The target is a hydrolase.

Target sequence: MATLRAPRPERATSMPERIYLAGPMSPASFGLSEAPSDWDWNHPAFNRLAAQYRAQGYEVVNPAELDAEAGDVGDLEWHEYLRRDIKVLADCTRIVMLPGWHNSKGARLEHYIASELGFEVDYL

Starting minibinder sequence: SEERRRLEARLSAAVDQLAAKIRKYGGPDPGDAEDAAANMPPDELAEYDRLLDEIVRLLREQR

Co-folded model of the target and the binder:
């Protein structure tokens, strides 16, 4: 029982192993015509997954954290969020698709681009 | 660097144009980028595909 914990997976490419989390956030992605006053943008799900992957030794780009660092997820136009996220995607090698990602315009586009860039793709 | 700034500007412009097409031709939300492409006239779809290719190309250059 004297095994050392591995700091990172050994299947990393020549680039740093960095995961991008993609999935639904907006009320529309969940079939809602308007945001409830307490809408959380699905941040708890993103944040739990980020913690889980970091505990396994991955670097994680979590859009929910990017939103929090820039201030509240406000009424920025959809394309402004997409532009930020696509630029960060270039620094990743793996994308993880959260449940419901098919209902998110941004996540579907990120999925396509990541696939074209040769990312490893995980579906939750 | 100045080259990276130029790449980022081109990327931003391409993403803005792509997003505008998705919004213009998208069906009822949610998640209908697939439906947006299906609704595009041939010349708009060709430009949509070109923008996607350009975005992928620019991202490869930044890697």
């Amino acid at each position: 029982m004297a095994t050392l914990r591995a700091p990172r997976p050994e299947r990393a490419t020549s680039m740093p192993e960095r995961i991008y989390l993609a999935g639904p956030m907006s009320p529309a992605s969940f079939g809602l015509s308007e945001a409830p006053s307490d809408w959380d943008w699905n941040h708890p799900a993103f944040n739990r997954l980020a913690a889980q992957y970091r505990a396994q030794g991955y670097e994680v780009v979590n859009p929910a954290e990017l939103d929090a660092e820039a201030g509240d997820v406000g009424d920025l136009e959809w394309h402004e969020y997409l532009r930020r996220d696509i630029k960060v995607l270039a620094d990743c090698t793996r994308i993880v698709m959260l449940p419901g990602w098919h209902n998110s315009k941004g996540a579907r586009l990120e999925h396509y681009i990541a696939s074209e860039l040769g990312f490893e793709v995980d579906y939750l | 660097s100045e080259e990276r700034r130029r790449l980022e500007a081109r990327l931003s412009a391409a993403v803005d144009q792509l997003a505008a097409k998705i919004r213009k031709y998208g069906g009822p939300d949610p998640g209908d980028a697939e439906d947006a492409a299906a609704n595009m006239p041939p010349d708009e779809l060709a430009e949509y595909d070109r923008l996607l290719d350009e975005i992928v190309r620019l991202l490869r250059e930044q890697r």

All structures here are modeled, and the effects on binding are estimates that no experiment has tested.

## Candidate 1

Problem: What does G31Q, in the loop between the binder's helices, do?

Solution: Predicted binding is essentially unchanged, so the starting design remains the baseline. The backbone of G31 hydrogen-bonds to target R108, whereas Q31 has no stable partner, suggesting that this bond contributes little.

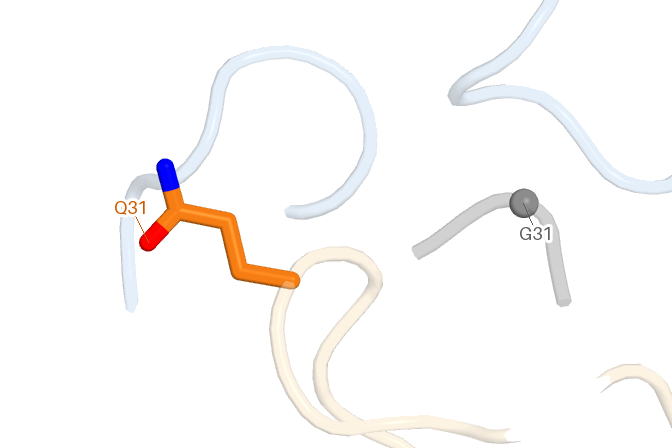
G31Q, with the old residue in gray and the new in orange; target residues, blue in other close-ups, are too distant to appear. Here and below, any dashes link polar atoms that lie close in one sampled model; the description keeps to bonds found in a majority of the models.

## Candidate 2

Problem: How does the loop edit D32P fare?

Solution: Predicted binding is improved, and D32P joins the baseline. The aspartate has no lasting target contact, while proline rests against target N103. Proline also restricts the backbone, which may hold the loop in a shape that suits this surface.

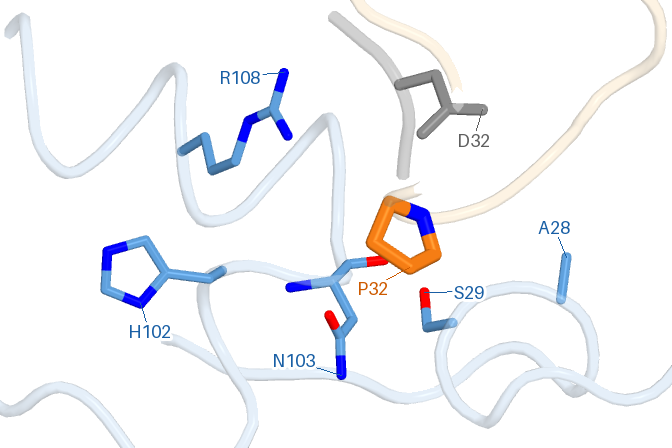
D32P beside target A28, H102, N103 and R108.

## Candidate 3

Problem: What follows from D16E+E34Y+V56R, spanning both helices and the loop?

Solution: Predicted affinity is far lower, and the edits are dropped. In the baseline, binder D16 forms a salt bridge with target R83, binder E34 grazes target R108, and binder V56 lies against target E116. The candidate cannot be placed reliably on the target, and no single edit can be blamed.

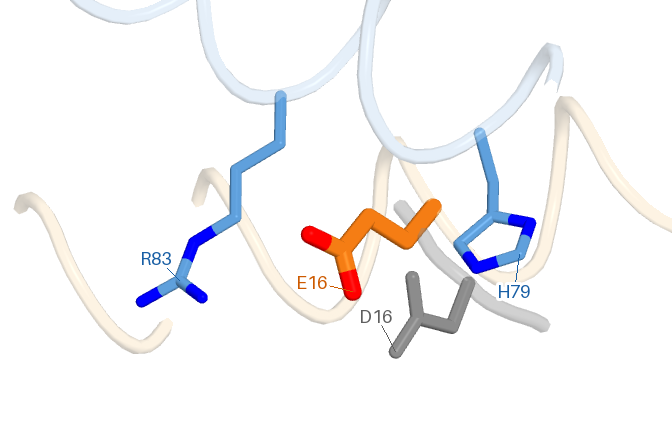
D16E with target H79 and R83.

## Candidate 4

Problem: Does V15I, in the first helix, make a difference?

Solution: Predicted affinity is about the same, so V15 stays. Both side chains nestle against target L82, R83 and I86, and binder R63 gains contact with target L117. The site seems to accept an extra methyl group without rewarding it.

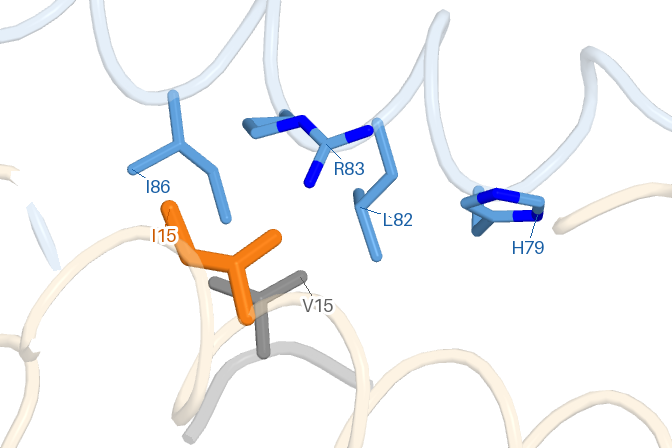
V15I among target H79, L82, R83 and I86.

## Candidate 5

Problem: What happens with P32N in the loop?

Solution: The edit is predicted to diminish binding, and proline is kept. Packing against target N103 gives way to a glancing contact with target K105. The polar, more flexible asparagine probably seats the loop less well.

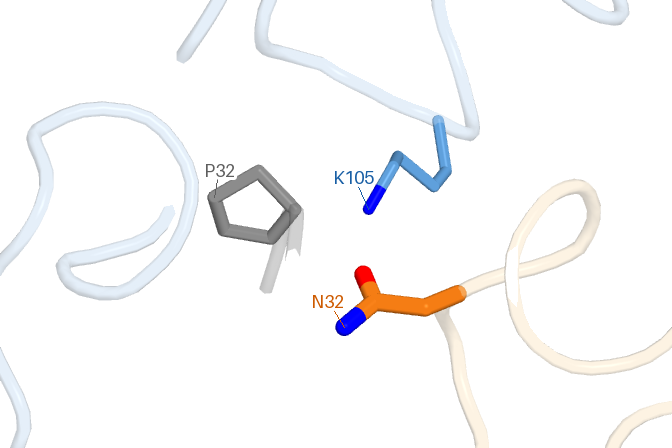
P32N near target K105.

## Candidate 6

Problem: How does G31Q fare now that binder P32 is its neighbor?

Solution: Predicted binding is greatly reduced, so G31 stays. The glycine brushes target A28, N103 and K105, while the glutamine candidate has no dependable bound model. Glycine allows backbone angles that other residues resist, and the loop may need these once proline follows it.

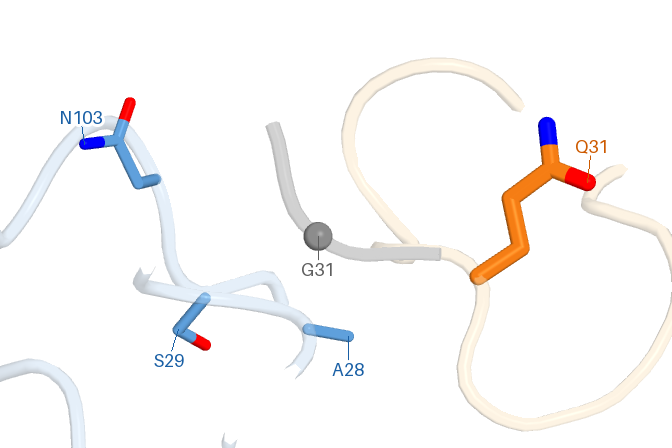
G31Q with target A28, S29 and N103.

## Candidate 7

Problem: What is the effect of G31V+D35Q+R63E, in the loop and at the C-terminus?

Solution: Predicted affinity is much lower, and the baseline stands. Beforehand, binder G31 and D35 touch the target only lightly, while binder R63 hydrogen-bonds to the backbone of target C92 and leans on target F119. The new placement is uncertain. Losing glycine may again matter, but the edits cannot be separated.

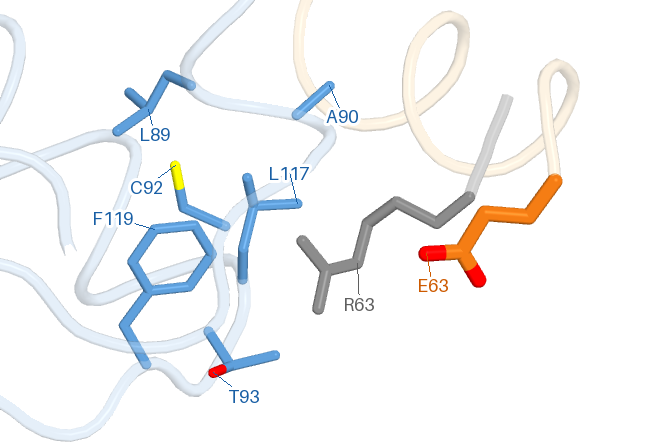
R63E with target A90, C92, L117 and F119.

## Candidate 8

Problem: What does R60L do in the second helix?

Solution: Predicted binding is reduced, so R60 remains. Leucine meets target L117 but cannot replace arginine's hydrogen bond to the backbone of target E116. Binder R63 also loses its bond to target C92. The new packing and a salt bridge from binder D35 to target R108 apparently fail to compensate.

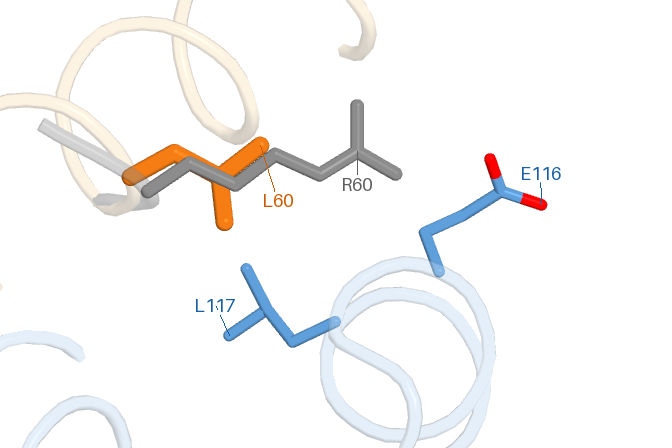
R60L beside target E116 and L117.

## Candidate 9

Problem: How does the loop respond to P32S?

Solution: This edit is predicted to diminish binding sharply and is discarded. Serine gives up proline's contact with target N103 and only skims target K105, although binder R60 gains a salt bridge with target E116. A looser loop is plausible, but the contacts do not explain why serine costs more than asparagine.

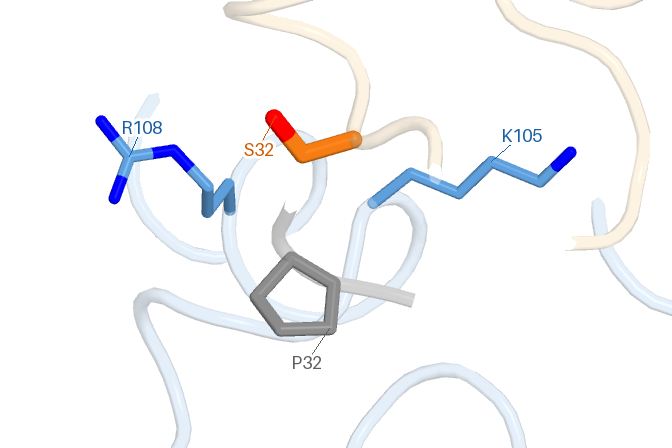
P32S near target K105 and R108.

## Candidate 10

Problem: What comes of R63W at the binder's C-terminus?

Solution: Predicted binding holds about level, and R63 is retained. Tryptophan lies against target A90 and D91, replacing arginine's contacts with target C92 and F119. Binder R23 also loses its salt bridge with target E77. Neither polar link appears essential.

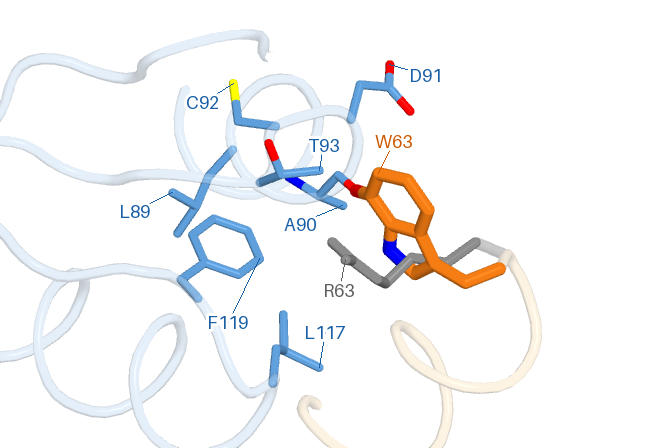
R63W with target A90, D91, C92 and F119.

## Candidate 11

Problem: How does I22V+R23A+E34R, in the first helix and loop, perform?

Solution: Predicted binding is severely reduced, and none of the edits is kept. Baseline I22 contacts target W78, baseline R23 pairs with target E77, and baseline E34 grazes target R108. Thinner packing or repulsion between arginines could contribute, but without a trustworthy bound model the cause stays open.

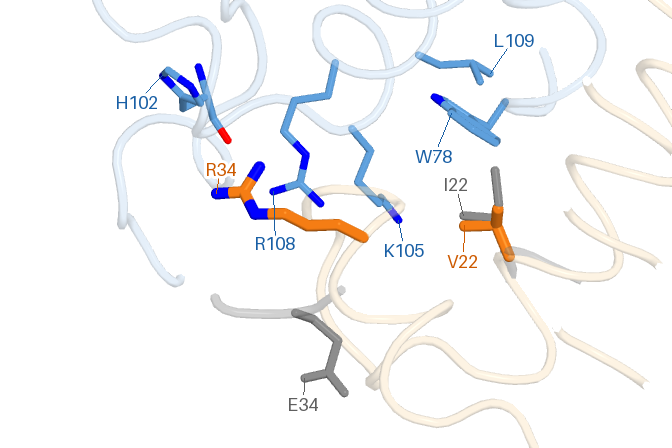
E34R and I22V with target W78, K105, R108 and L109.

## Candidate 12

Problem: Does the charge reversal D53K, in the second helix, matter?

Solution: Predicted affinity barely moves, so D53 stays. Neither side chain contacts the target consistently, which probably explains the indifference to charge.

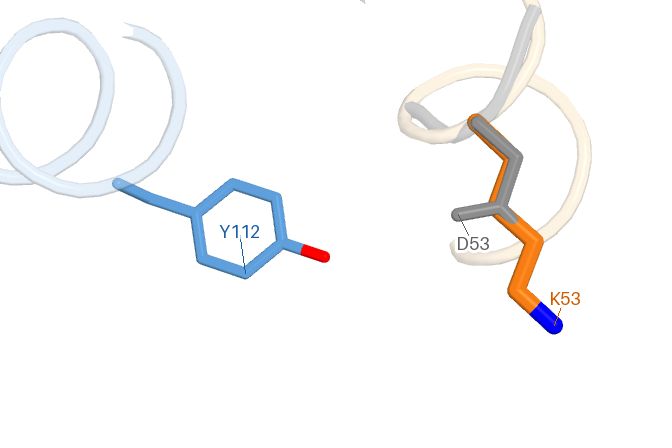
D53K with target Y112.

## Candidate 13

Problem: What results from L18V in the first helix?

Solution: The edit is predicted to boost binding greatly and enters the baseline. Valine keeps leucine's contact with target L109, which binder I22 now reaches too. Binder A33 gains a backbone-to-backbone hydrogen bond with target N103 and packs against target S104, while binder R23 loses its salt bridge with target E77. The shorter side chain may let helix and loop settle closer to the target.

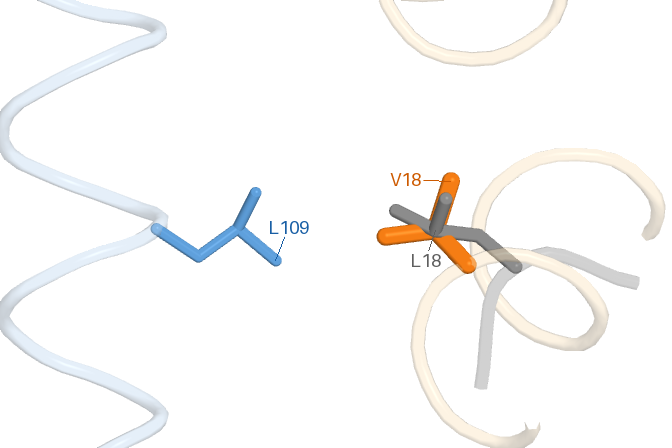
L18V beside target L109.

## Candidate 14

Problem: What does S12D+A19S+Q62L, across both helices, do?

Solution: Predicted affinity is higher, and all three edits are carried forward. Binder D12 keeps serine's contact with target R83 and adds a salt bridge to target K87, which binder L11 now contacts too. Binder S19, like alanine, sits against target W78 and H79, and binder L62 just reaches target A90. Binder R63 loses its bond to target C92. An acid beside two basic residues is a plausible source of the gain, though no candidate isolates it.

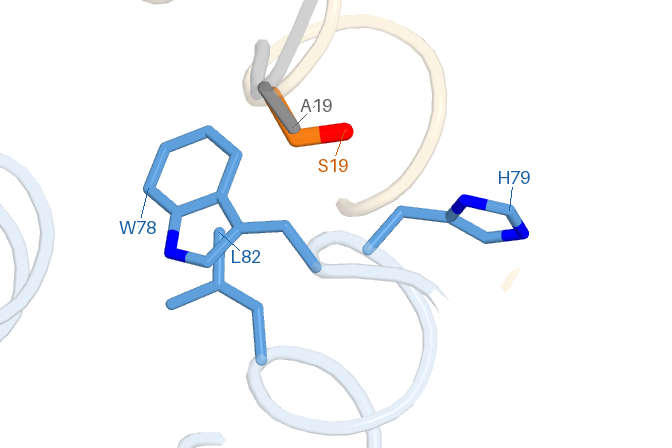
A19S with target W78, H79 and L82.

## Candidate 15

Problem: How does R4E, near the binder's N-terminus, fare?

Solution: Predicted binding is effectively unchanged, and the baseline keeps R4. Neither residue engages the target steadily. Contacts from binder V15 to target I86 and binder R63 to target A90 disappear at no evident cost.

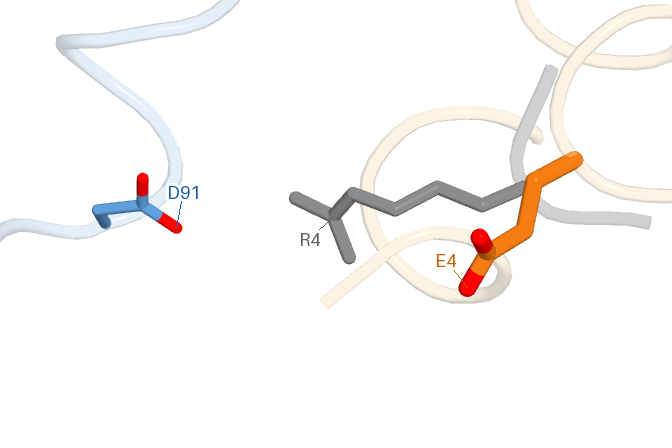
R4E with target D91.

## Candidate 16

Problem: What is the effect of L59I in the second helix?

Solution: Predicted affinity is similar, so L59 remains. Isoleucine keeps the contacts with target A90 and L117 but misses target I86. Binder E8 and L11 also leave target K87, and binder R63 leaves target A90. Either hydrophobic isomer seems adequate here.

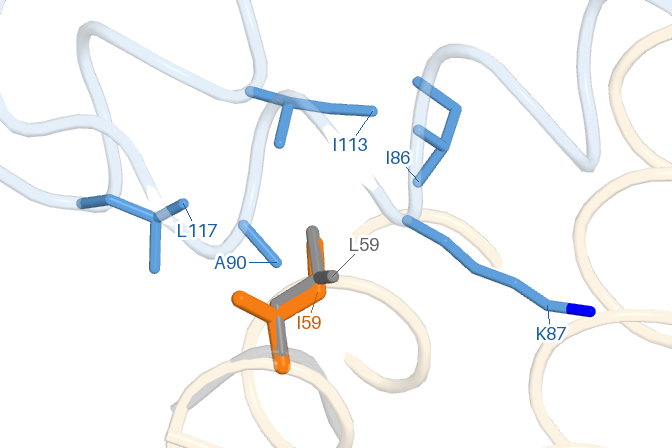
L59I among target I86, A90 and L117.

## Candidate 17

Problem: What happens when P32W puts an aromatic residue in the loop?

Solution: Predicted binding is reduced, and P32 stays. Tryptophan finds no stable partner, binder A33 loses its hydrogen bond and packing with target N103, and binder I22 parts from target L109. Binder R63 regains its bond to target C92, but bulk apparently cannot substitute for proline's shape.

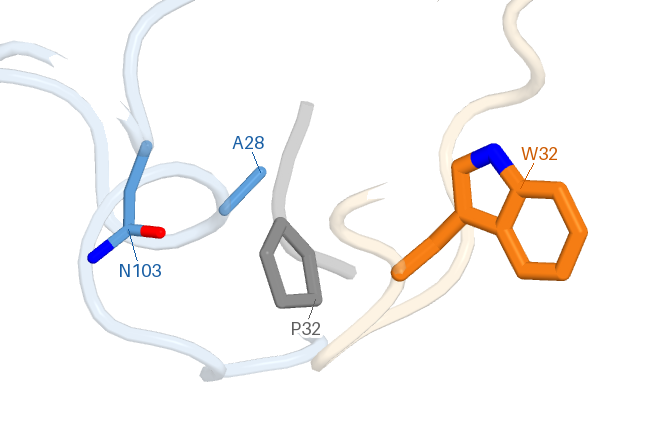
P32W near target A28 and N103.

## Candidate 18

Problem: How does V15I+P32S+A33P, in the first helix and loop, perform?

Solution: Predicted affinity is far lower, leaving the baseline in place. Binder I15 keeps valine's contacts, but both edited loop residues leave target N103: S32 hydrogen-bonds to target R108, and P33 rests on target R108 and L109. Contacts from binder E8 to target K87 and binder I55 to target I113 vanish. The loop edits are the likelier cause, since P32S alone is costly in an earlier baseline and proline at 33 has no backbone NH to donate.

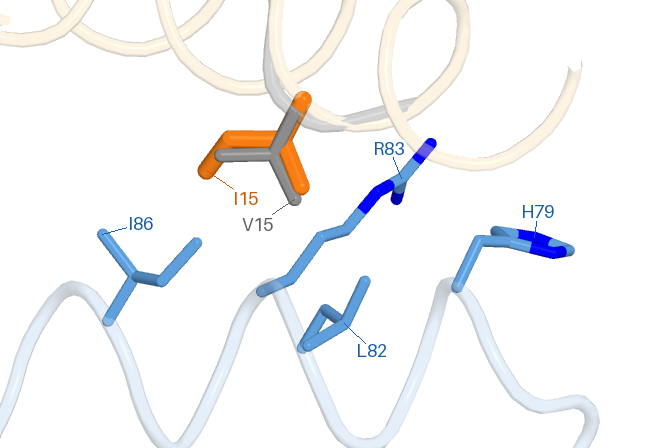
V15I with target H79, L82, R83 and I86.

## The final design

Candidate 14 is the best overall. It carries S12D+L18V+A19S+D32P+Q62L, and its predicted binding is greatly improved over the start, with a confidently modeled interface.

Final sequence: SEERRRLEARLDAAVDQVSAKIRKYGGPDPGPAEDAAANMPPDELAEYDRLLDEIVRLLRELR

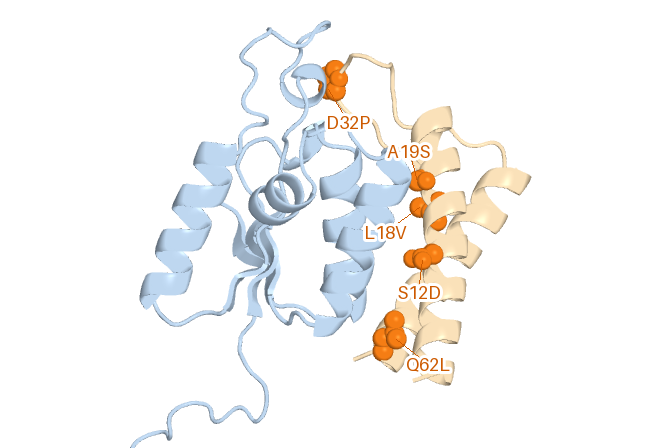
The final complex, with the target in pale blue, the binder in pale orange and side chains that differ from the start as orange spheres.

## What this target wants

Along the binder's first helix, the predictions favor compact hydrophobic residues: valine or isoleucine at 15 against target L82 and I86, and especially valine over leucine at 18 against target L109. Binder S19 and I22 cover target W78, while the acids D12 and D16 pair with target K87 and R83, although their separate contributions are unresolved.

In the binder's loop, the predictions favor glycine at 31 followed by proline at 32, with A33 bonded to the backbone of target N103. On the second helix, they favor leucine or isoleucine at 59 against target A90 and L117, and arginine at 60 reaching the backbone of target E116.

The edits to avoid are replacing binder P32, enlarging G31 beside it, and exchanging R60 for leucine. Binder positions 4, 53 and 63 tolerate the single edits tried, with little change in predicted binding.